Substitutions in an antibody Fv against a Halorussus DUF7344 domain-containing protein

Target sequence: MSNTDSDAEMYEWNGGPNLGTMNDSTLNQAFDLLRNQRRRYVLKTLHTEPETVFSVDKIADNVLTHDPEAGDRDSVLVDLHHKILPRLADESIIDFDARTGTVRYRGGELVDDLLVTLTE

Starting Fv, with VH and VL each numbered sequentially: VH: QVQLQQPGAELVKPGTSMKLSCKASGYTFTSSHMHWVKQRPGQGLEWIGMIVPSSGNAKYNENFKSKATLTVDKSSSTAYMQFSSLTSEDSAVYYCVRAGYVSPVRDPLLLYWGQGTTLTVSS VL: DIVLTQSPASLAVSLGQRATISCRASESLLFLDNNFLHWYQQKPGQPPKLLIFRASSLQSGIPVRFSGSGSRTDFTLTINPVEADDVATYYCHQNLRTPFTFGSGTKLEIK

Modelled complex:
């Protein structure tokens, strides 16, 4: 049995999530996500809009408006579908349903704190 | 830790405007969404809307768009709900609610509730 | 709007017995692998308190005698065994889509 099983059981036995996950892995993930400019535009859109669920089309429109290096709409859509949104989903910052082009923002206390600090 | 301070009660006359306050402490005010919830006796809980303090952007339940305006004052970490022209239908308890996170879920949840303001609209 | 229908409206249960409260959603609350249905407890004069999130996950500090189950449109809160401290009103809540909505509540009493 691996260390992963032991860690998973300990985490579950604590009766719920810890606010703002405190390990170095979570901190490194937040900095890595925020160092890319287009990811920051996407994250800012998801944080500052008073919505729970977003279409990829809406996110693309915001990228086209705010990223001076965006390119055309088709290239932005491809980038969102195949690079940006899958990466954010892998890090559990969003839920991404590629079939319907639907994104649910999850964020996280640390990511949101850093994001507002960096963009204010 | 996280605290949302609301006045306990307000008594006002019909037809007036007023602003309910919610002073936040114990967290970074601009990093979380703030929600407002109405509760009339015997009618359960109604979500009024949400505001993003970092931008001031708000989203409203359609039933409240003409009644309530949500604002924030970042310098005092205070959220406000302003009523247009009050009626007896507005008599209720009003909660401000900070979105919070629980593990392993990273979605914001209605986690931290103020104690509520009991608003009475009476001539 | 997503309508949440709770039953029963009130429930009287003997101490030590099981209480079962149901919530039905007018639309599926499943997004990918998660159900965005949550349970709150409200005692008189207090704000609601989160008990269960995402249908079945127990919030920190909540006794294990509270549990949640269900998926898509049909959900259940179970309190087993019921204790005197459980006298309260229970609400289901969805945050999948705005406007967020609540069930009408189930008042639990000890008989």

All structures and binding changes here are computed predictions rather than measurements.

VH p.Ser31Leu, p.Ser54Val, p.Tyr101Phe and p.Pro104Val vs. the starting Fv: predicted binding is much weaker. Three of these substitutions remove a hydroxyl that hydrogen-bonds to the target: VH Ser31 to Asp113, VH Ser54 to His47 and VH Tyr101 to Asp112. The Fv shifts, leaving VH Leu31 against target Trp13 and Val116, while the other new side chains only graze the surface. Greasy groups probably make poor replacements at this polar patch. The starting Fv remains the current lead.

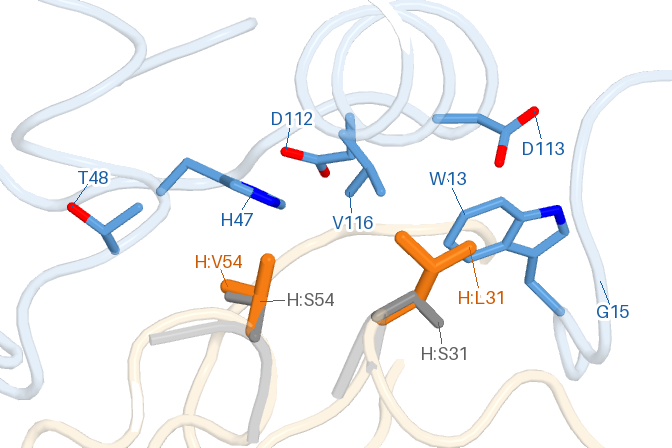
VH p.Ser31Leu and p.Ser54Val near target Trp13, Asp113 and His47, with the old binder laid onto the new pose, old side chains gray, new ones orange and target residues blue. Each close-up shows one of several predicted models, with close polar atoms joined by dashes; some don't hold up in repeat predictions, and the text doesn't count them.

Swapped into the current lead, VH p.Ser54Arg, p.Asn57Arg and p.Arg106Tyr with VL p.Ser60Gly are predicted to impair binding severely. In the lead, VH Ser54 and Asn57 hydrogen-bond to target His47 and the backbone of Thr48, VH Arg106 rests on target Ser92, and VL Ser60 has no lasting contact. The variant cannot be placed reliably. Two long arginines may crowd a site suited to short polar groups, but that is conjecture.

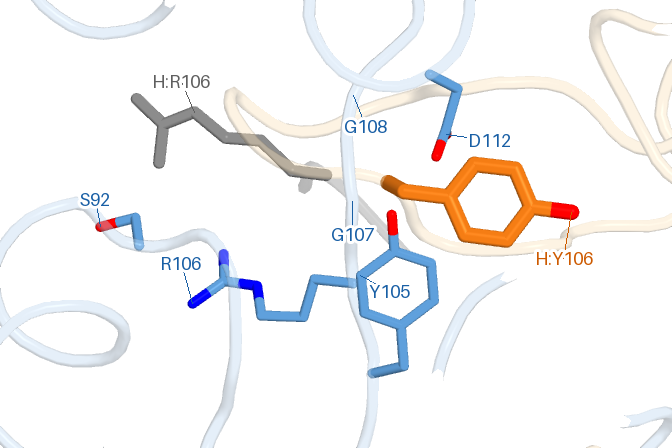
VH p.Arg106Tyr near target Ser92, Arg106 and Gly107, with the variant laid onto the earlier design's pose.

The variant with VH p.Thr30Asp, p.Ser55Asp and p.Pro108Thr and VL p.Phe36Leu is predicted to associate far less readily than the current lead. Again its position is uncertain. VH Ser55 normally donates a hydrogen bond to the backbone of target Thr48, which an aspartate side chain is ill suited to do, and VH Asp30 would bring negative charge near target Glu120. VH Pro108 and VL Phe36, which lie against target Arg106 and Arg104 respectively, are also replaced, so several causes are plausible.

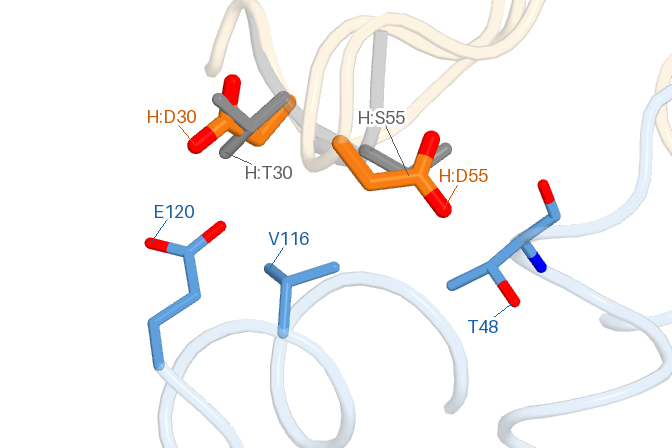
VH p.Ser55Asp and p.Thr30Asp near target Thr48, Val116 and Glu120, with the variant laid onto the earlier design's pose.

VH p.Thr30Trp and VL p.Phe100Gln vs. the current lead: predicted binding is about equivalent. In CDR-H1, the tryptophan turns a glancing contact with target Val116 into real packing. In CDR-L3, the glutamine gives up a faint touch on target Thr52, and elsewhere the bond from VH Ser54 to target His47 disappears. Gains and losses may cancel, and neither substitution is kept.

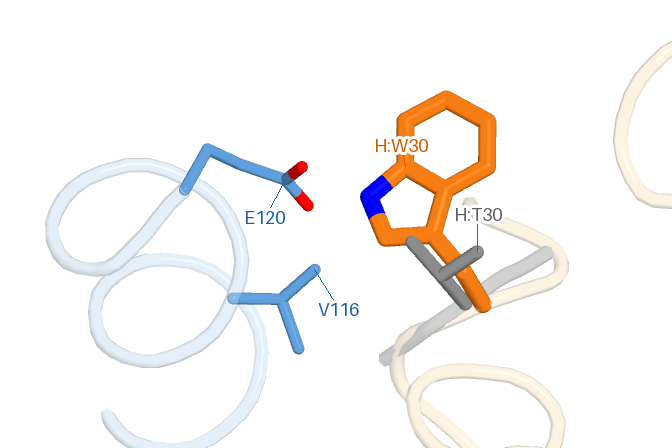
VH p.Thr30Trp beside target Val116 and Glu120.

Introduced into the current lead, VH p.Thr28Asp and p.Tyr112Arg sharply reduce predicted binding. No dependable bound arrangement emerges. VH Thr28 sits at the edge of target Asp113, so an aspartate there could be repelled. VH Tyr112 has no steady hold on the target, and any effect of replacing it may be indirect, through the shape of CDR-H3.

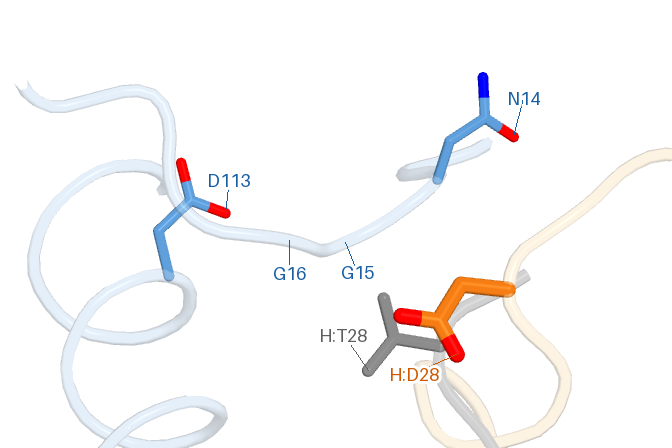
VH p.Thr28Asp near target Asn14, Gly15, Gly16 and Asp113.

With VH p.His33Leu, p.Lys59Val, p.Ser103Leu and p.Val105Tyr, the Fv is expected to associate much less readily than the current lead. Its placement is unresolved. Leucine cannot reproduce the hydrogen bond from VH His33 to the backbone of target His47, and valine cannot replace the salt bridge from VH Lys59 to target Glu51. These losses seem the likelier cause, since the two CDR-H3 positions have little or no contact in the lead.

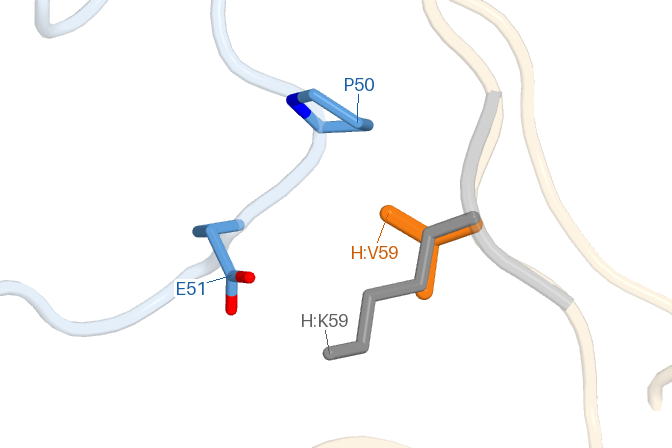
VH p.Lys59Val near target Pro50 and Glu51, with the variant laid onto the earlier design's pose.

VH p.Thr28Ile and p.Ala58Thr vs. the current lead: predicted binding is stronger. Where threonine only brushes target Asp113, VH Ile28 packs against it and reaches target Gly16 and Pro17. A larger, uncharged side chain plausibly covers this edge better. VH position 58 skims target Pro50 both before and after, and some packing elsewhere loosens. The contacts point to the isoleucine, although the two substitutions are not separated. Both are carried into the new lead.

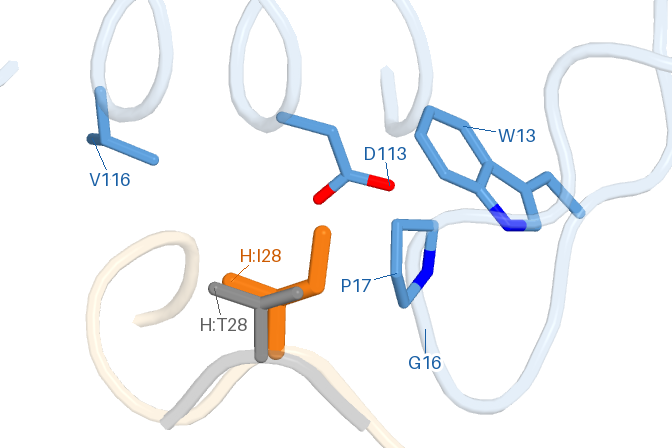
VH p.Thr28Ile with target Gly16, Pro17 and Asp113.

Swapped into the current lead, VH p.Tyr101Arg and VL p.Leu96Ile impair predicted binding. VH Tyr101 in CDR-H3 lies across target Gly107, Gly108 and Glu109 and hydrogen-bonds to Asp112. The arginine retains only the glycine contact at target position 107 and forms no salt bridge despite the nearby acids. VL Ile96 keeps a backbone bond to target Arg104 but loses one to Thr52. A flat ring with a hydroxyl appears to suit the glycine-rich loop better than a flexible cation.

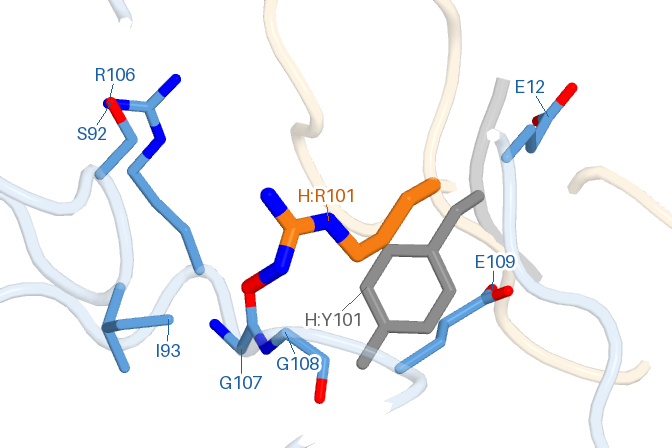
VH p.Tyr101Arg near target Gly107, Gly108 and Glu109.

The VH p.Arg106Asn and VL p.Asn95Asp variant is predicted to associate more readily than the current lead. VL Asp95 in CDR-L3 preserves the backbone hydrogen bond to target Arg104 and adds a salt bridge to it. VH Asn106 bonds to the backbone of target Gly107, where the arginine reached that of Glu91. Both substitutions make the Fv less positive opposite target Arg104 and Arg106, which may outweigh the lost salt bridge between VH Arg98 and target Glu109. This variant becomes the current lead.

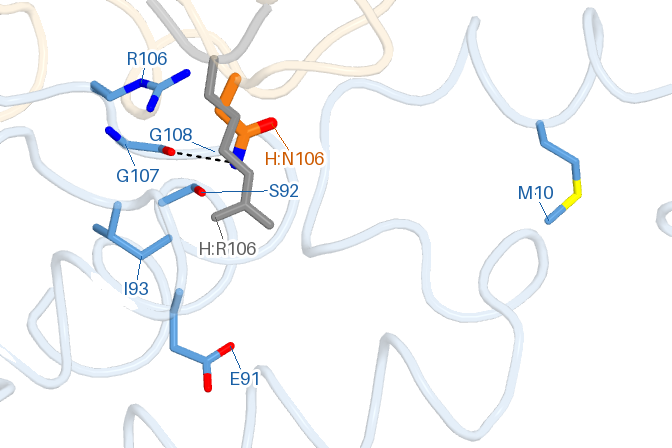
VH p.Arg106Asn with target Glu91, Gly107 and Gly108.

VL p.Phe31Tyr and p.Leu32Asp vs. the current lead: predicted binding is much weaker. VL Tyr31 stays on the target's strands and adds a hydrogen bond to Thr102. However, the packing of VL Leu32 on target Asp95, Phe96 and Asp97 gives way to an aspartate close to the like charge of target Asp95. The Fv moves and CDR-H1 loses contacts. Repulsion and lost packing at VL position 32 are the most natural explanation.

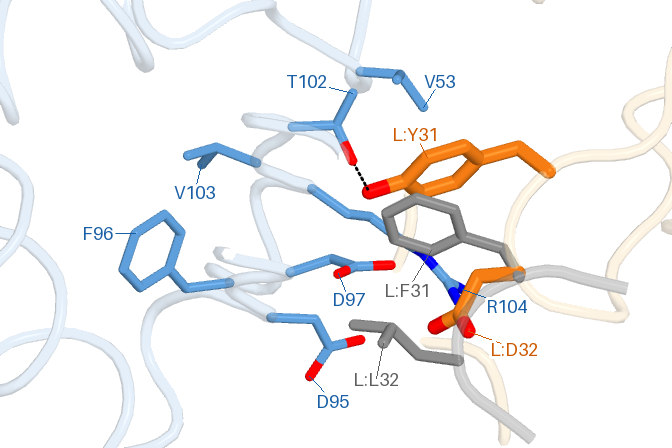
VL p.Phe31Tyr and p.Leu32Asp against target Asp95, Phe96, Asp97, Thr102 and Arg104.

Placed in the current lead, VH p.Asp107Val and p.Pro108Arg leave predicted binding essentially unaltered. The valine forfeits a salt bridge to target Arg106, and VH Arg108 leans on target Tyr105 where the proline met target Arg106. VL Asp95 also loses its bonds to target Arg104. The contacts do not explain why these losses cost so little, and the lead is unchanged.

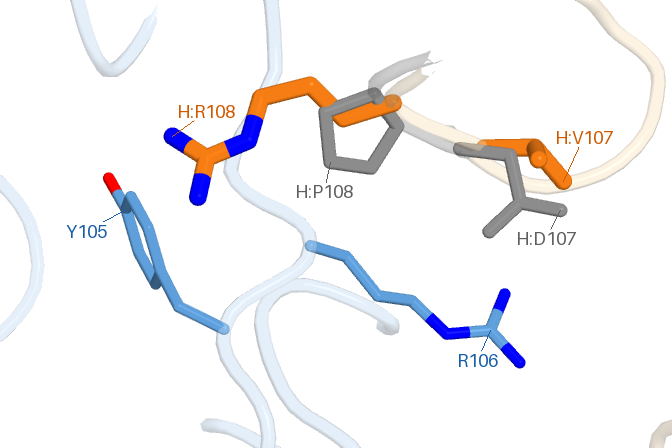
VH p.Pro108Arg and p.Asp107Val beside target Tyr105 and Arg106.

Carrying VH p.Ser31His, p.Val52Trp, p.Ser54Gln and p.Thr58Phe, the Fv is modelled as associating far less readily than the current lead. Every replacement is larger, and the Fv settles differently. VH His31 bonds to target Glu109 instead of Asp113, and VH Trp52 meets target His47, Tyr105 and Leu115 instead of Thr48 and Pro50. VH Gln54 touches target Val116, while VH Phe58 finds no partner. The original fit probably lacks room for this much bulk.

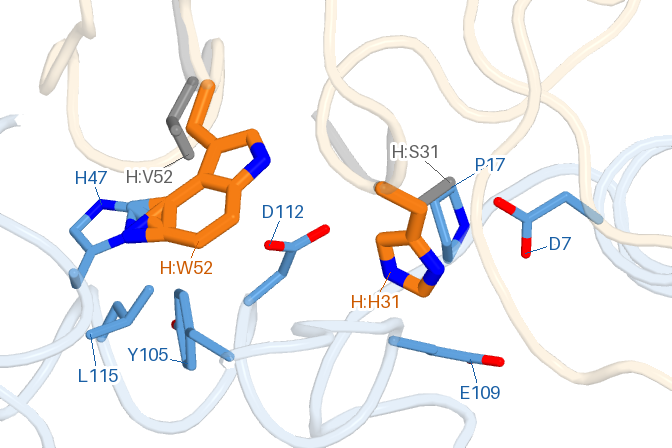
VH p.Ser31His and p.Val52Trp near target His47, Tyr105, Glu109 and Leu115, with the old binder laid onto the new pose.

VH p.Ile28Thr and VL p.Asp95Asn vs. the current lead: predicted binding is much weaker. Both restore starting residues. The threonine retains only faint contact with the target's Gly15 to Pro17 stretch and Asp113, and the asparagine keeps the backbone bond to target Arg104 without the salt bridge. VH Thr58 and Asn106 are still present, so they do not sustain the earlier gains alone. At least one of the reverted positions matters.

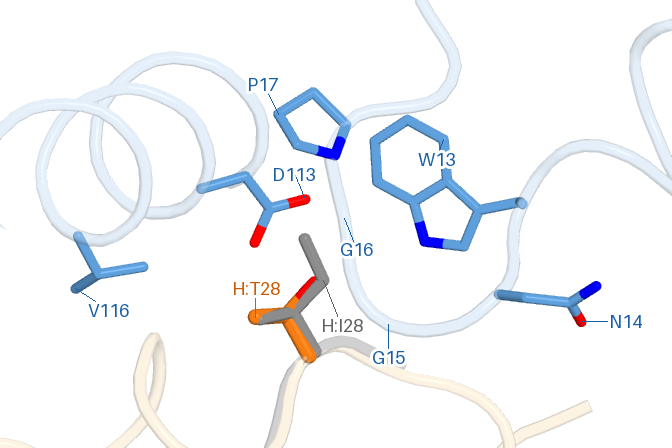
VH p.Ile28Thr near target Gly15, Gly16, Pro17 and Asp113.

Swapped into the current lead, VH p.Gly26Glu and VL p.Asp95Glu do not appreciably alter predicted binding. VH Glu26 makes no steady contact, where glycine just reached target Glu12 and Trp13. VL Glu95 keeps the backbone bond to target Arg104 but not the salt bridge, while VH Tyr101 gains bonds to the backbone of target Arg106 and Gly108. That particular salt bridge therefore seems replaceable. Neither substitution is retained.

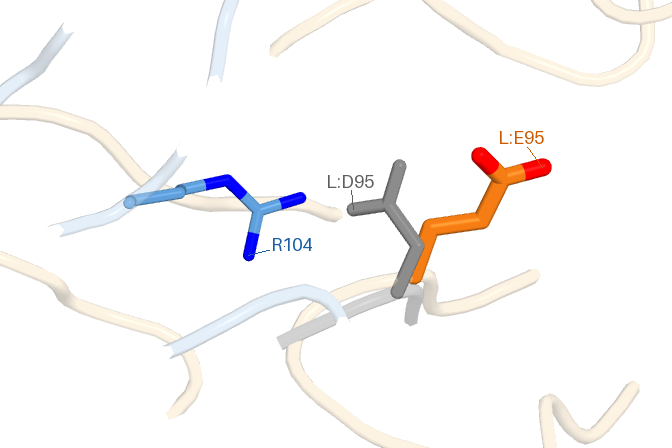
VL p.Asp95Glu beside target Arg104.

The variant combining VH p.Thr30Leu and p.Pro108Arg with VL p.Phe36Glu and p.Arg97Tyr is predicted to associate more readily than the current lead. VH Leu30 trades a backbone bond to target His47 for packing on Val116, and VL Tyr97 covers target Val53, where arginine only grazed Thr52. VH Arg108 lies along target Tyr105 and Arg106, pairing backbone to backbone with the latter. VL Glu36 stays against target Arg104 and adds a salt bridge, though it is also near target Asp95. Better hydrophobic cover and charge pairing could both contribute, and no single substitution can be credited. All four pass into the new lead.

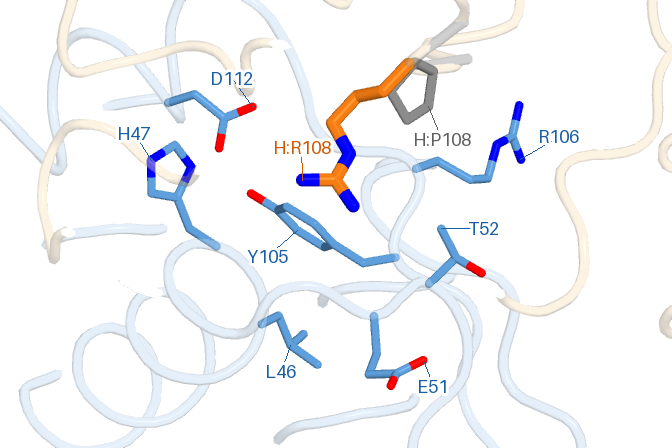
VH p.Pro108Arg with target Tyr105 and Arg106, with the old binder laid onto the new pose.

VL p.Phe31His, p.Leu32His, p.Asp95Tyr and p.Leu96Tyr vs. the current lead: predicted binding is about equivalent. VL His31 keeps much of the phenylalanine's footprint and hydrogen-bonds to target Thr102, while VL His32 retains only target Asp97. VL Tyr95 gives up the bonds to target Arg104 and rests on Thr52, and VL Tyr96 adds packing on target Val53. The new packing, and VL Glu36 as another partner for target Arg104, may compensate. The lead stands.

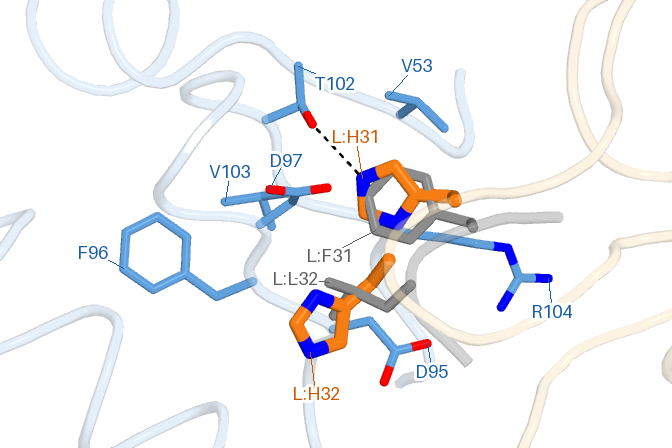
VL p.Phe31His and p.Leu32His against target Asp95, Asp97, Thr102 and Arg104.

The best design overall carries VH p.Thr28Ile, p.Thr30Leu, p.Ala58Thr, p.Arg106Asn and p.Pro108Arg with VL p.Phe36Glu, p.Asn95Asp and p.Arg97Tyr. Its interface is modelled with confidence, and its predicted binding is far stronger than that of the starting Fv.

Final sequence: VH: QVQLQQPGAELVKPGTSMKLSCKASGYIFLSSHMHWVKQRPGQGLEWIGMIVPSSGNTKYNENFKSKATLTVDKSSSTAYMQFSSLTSEDSAVYYCVRAGYVSPVNDRLLLYWGQGTTLTVSS VL: DIVLTQSPASLAVSLGQRATISCRASESLLFLDNNELHWYQQKPGQPPKLLIFRASSLQSGIPVRFSGSGSRTDFTLTINPVEADDVATYYCHQDLYTPFTFGSGTKLEIK

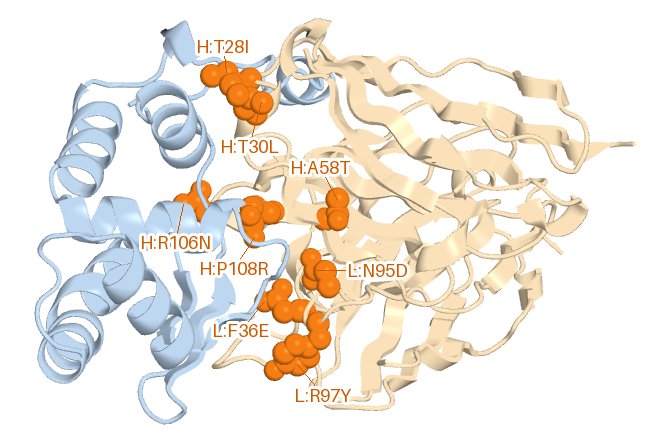
The final complex, with the target pale blue, the binder pale orange and side chains that differ from the start as orange spheres.

Because the substitutions come in groups, preferences at single positions are inferences. On the target's acidic helix, the predictions favor hydroxyl-bearing VH Ser31 and Tyr101 for Asp113 and Asp112, flanked by hydrophobic VH Ile28 and Leu30, the latter covering target Val116. Along the target's His47 to Glu51 stretch, they favor hydrogen-bond donors at VH positions 33, 55 and 57, a compact VH Val52, and VH Lys59 opposite target Glu51.

Around target Arg104 and Arg106, the predictions favor a neutral VH Asn106, backbone pairing from VH position 108, and an acid at VL position 36 or 95. The neighboring target strands suit a ring at VL position 31, an uncharged side chain at VL position 32, and a tyrosine over target Val53. The changes to avoid are aspartates facing target Asp95, Asp113 or Glu120, several bulky replacements in CDR-H2, and loss of the VH hydrogen-bonding side chains to nonpolar residues.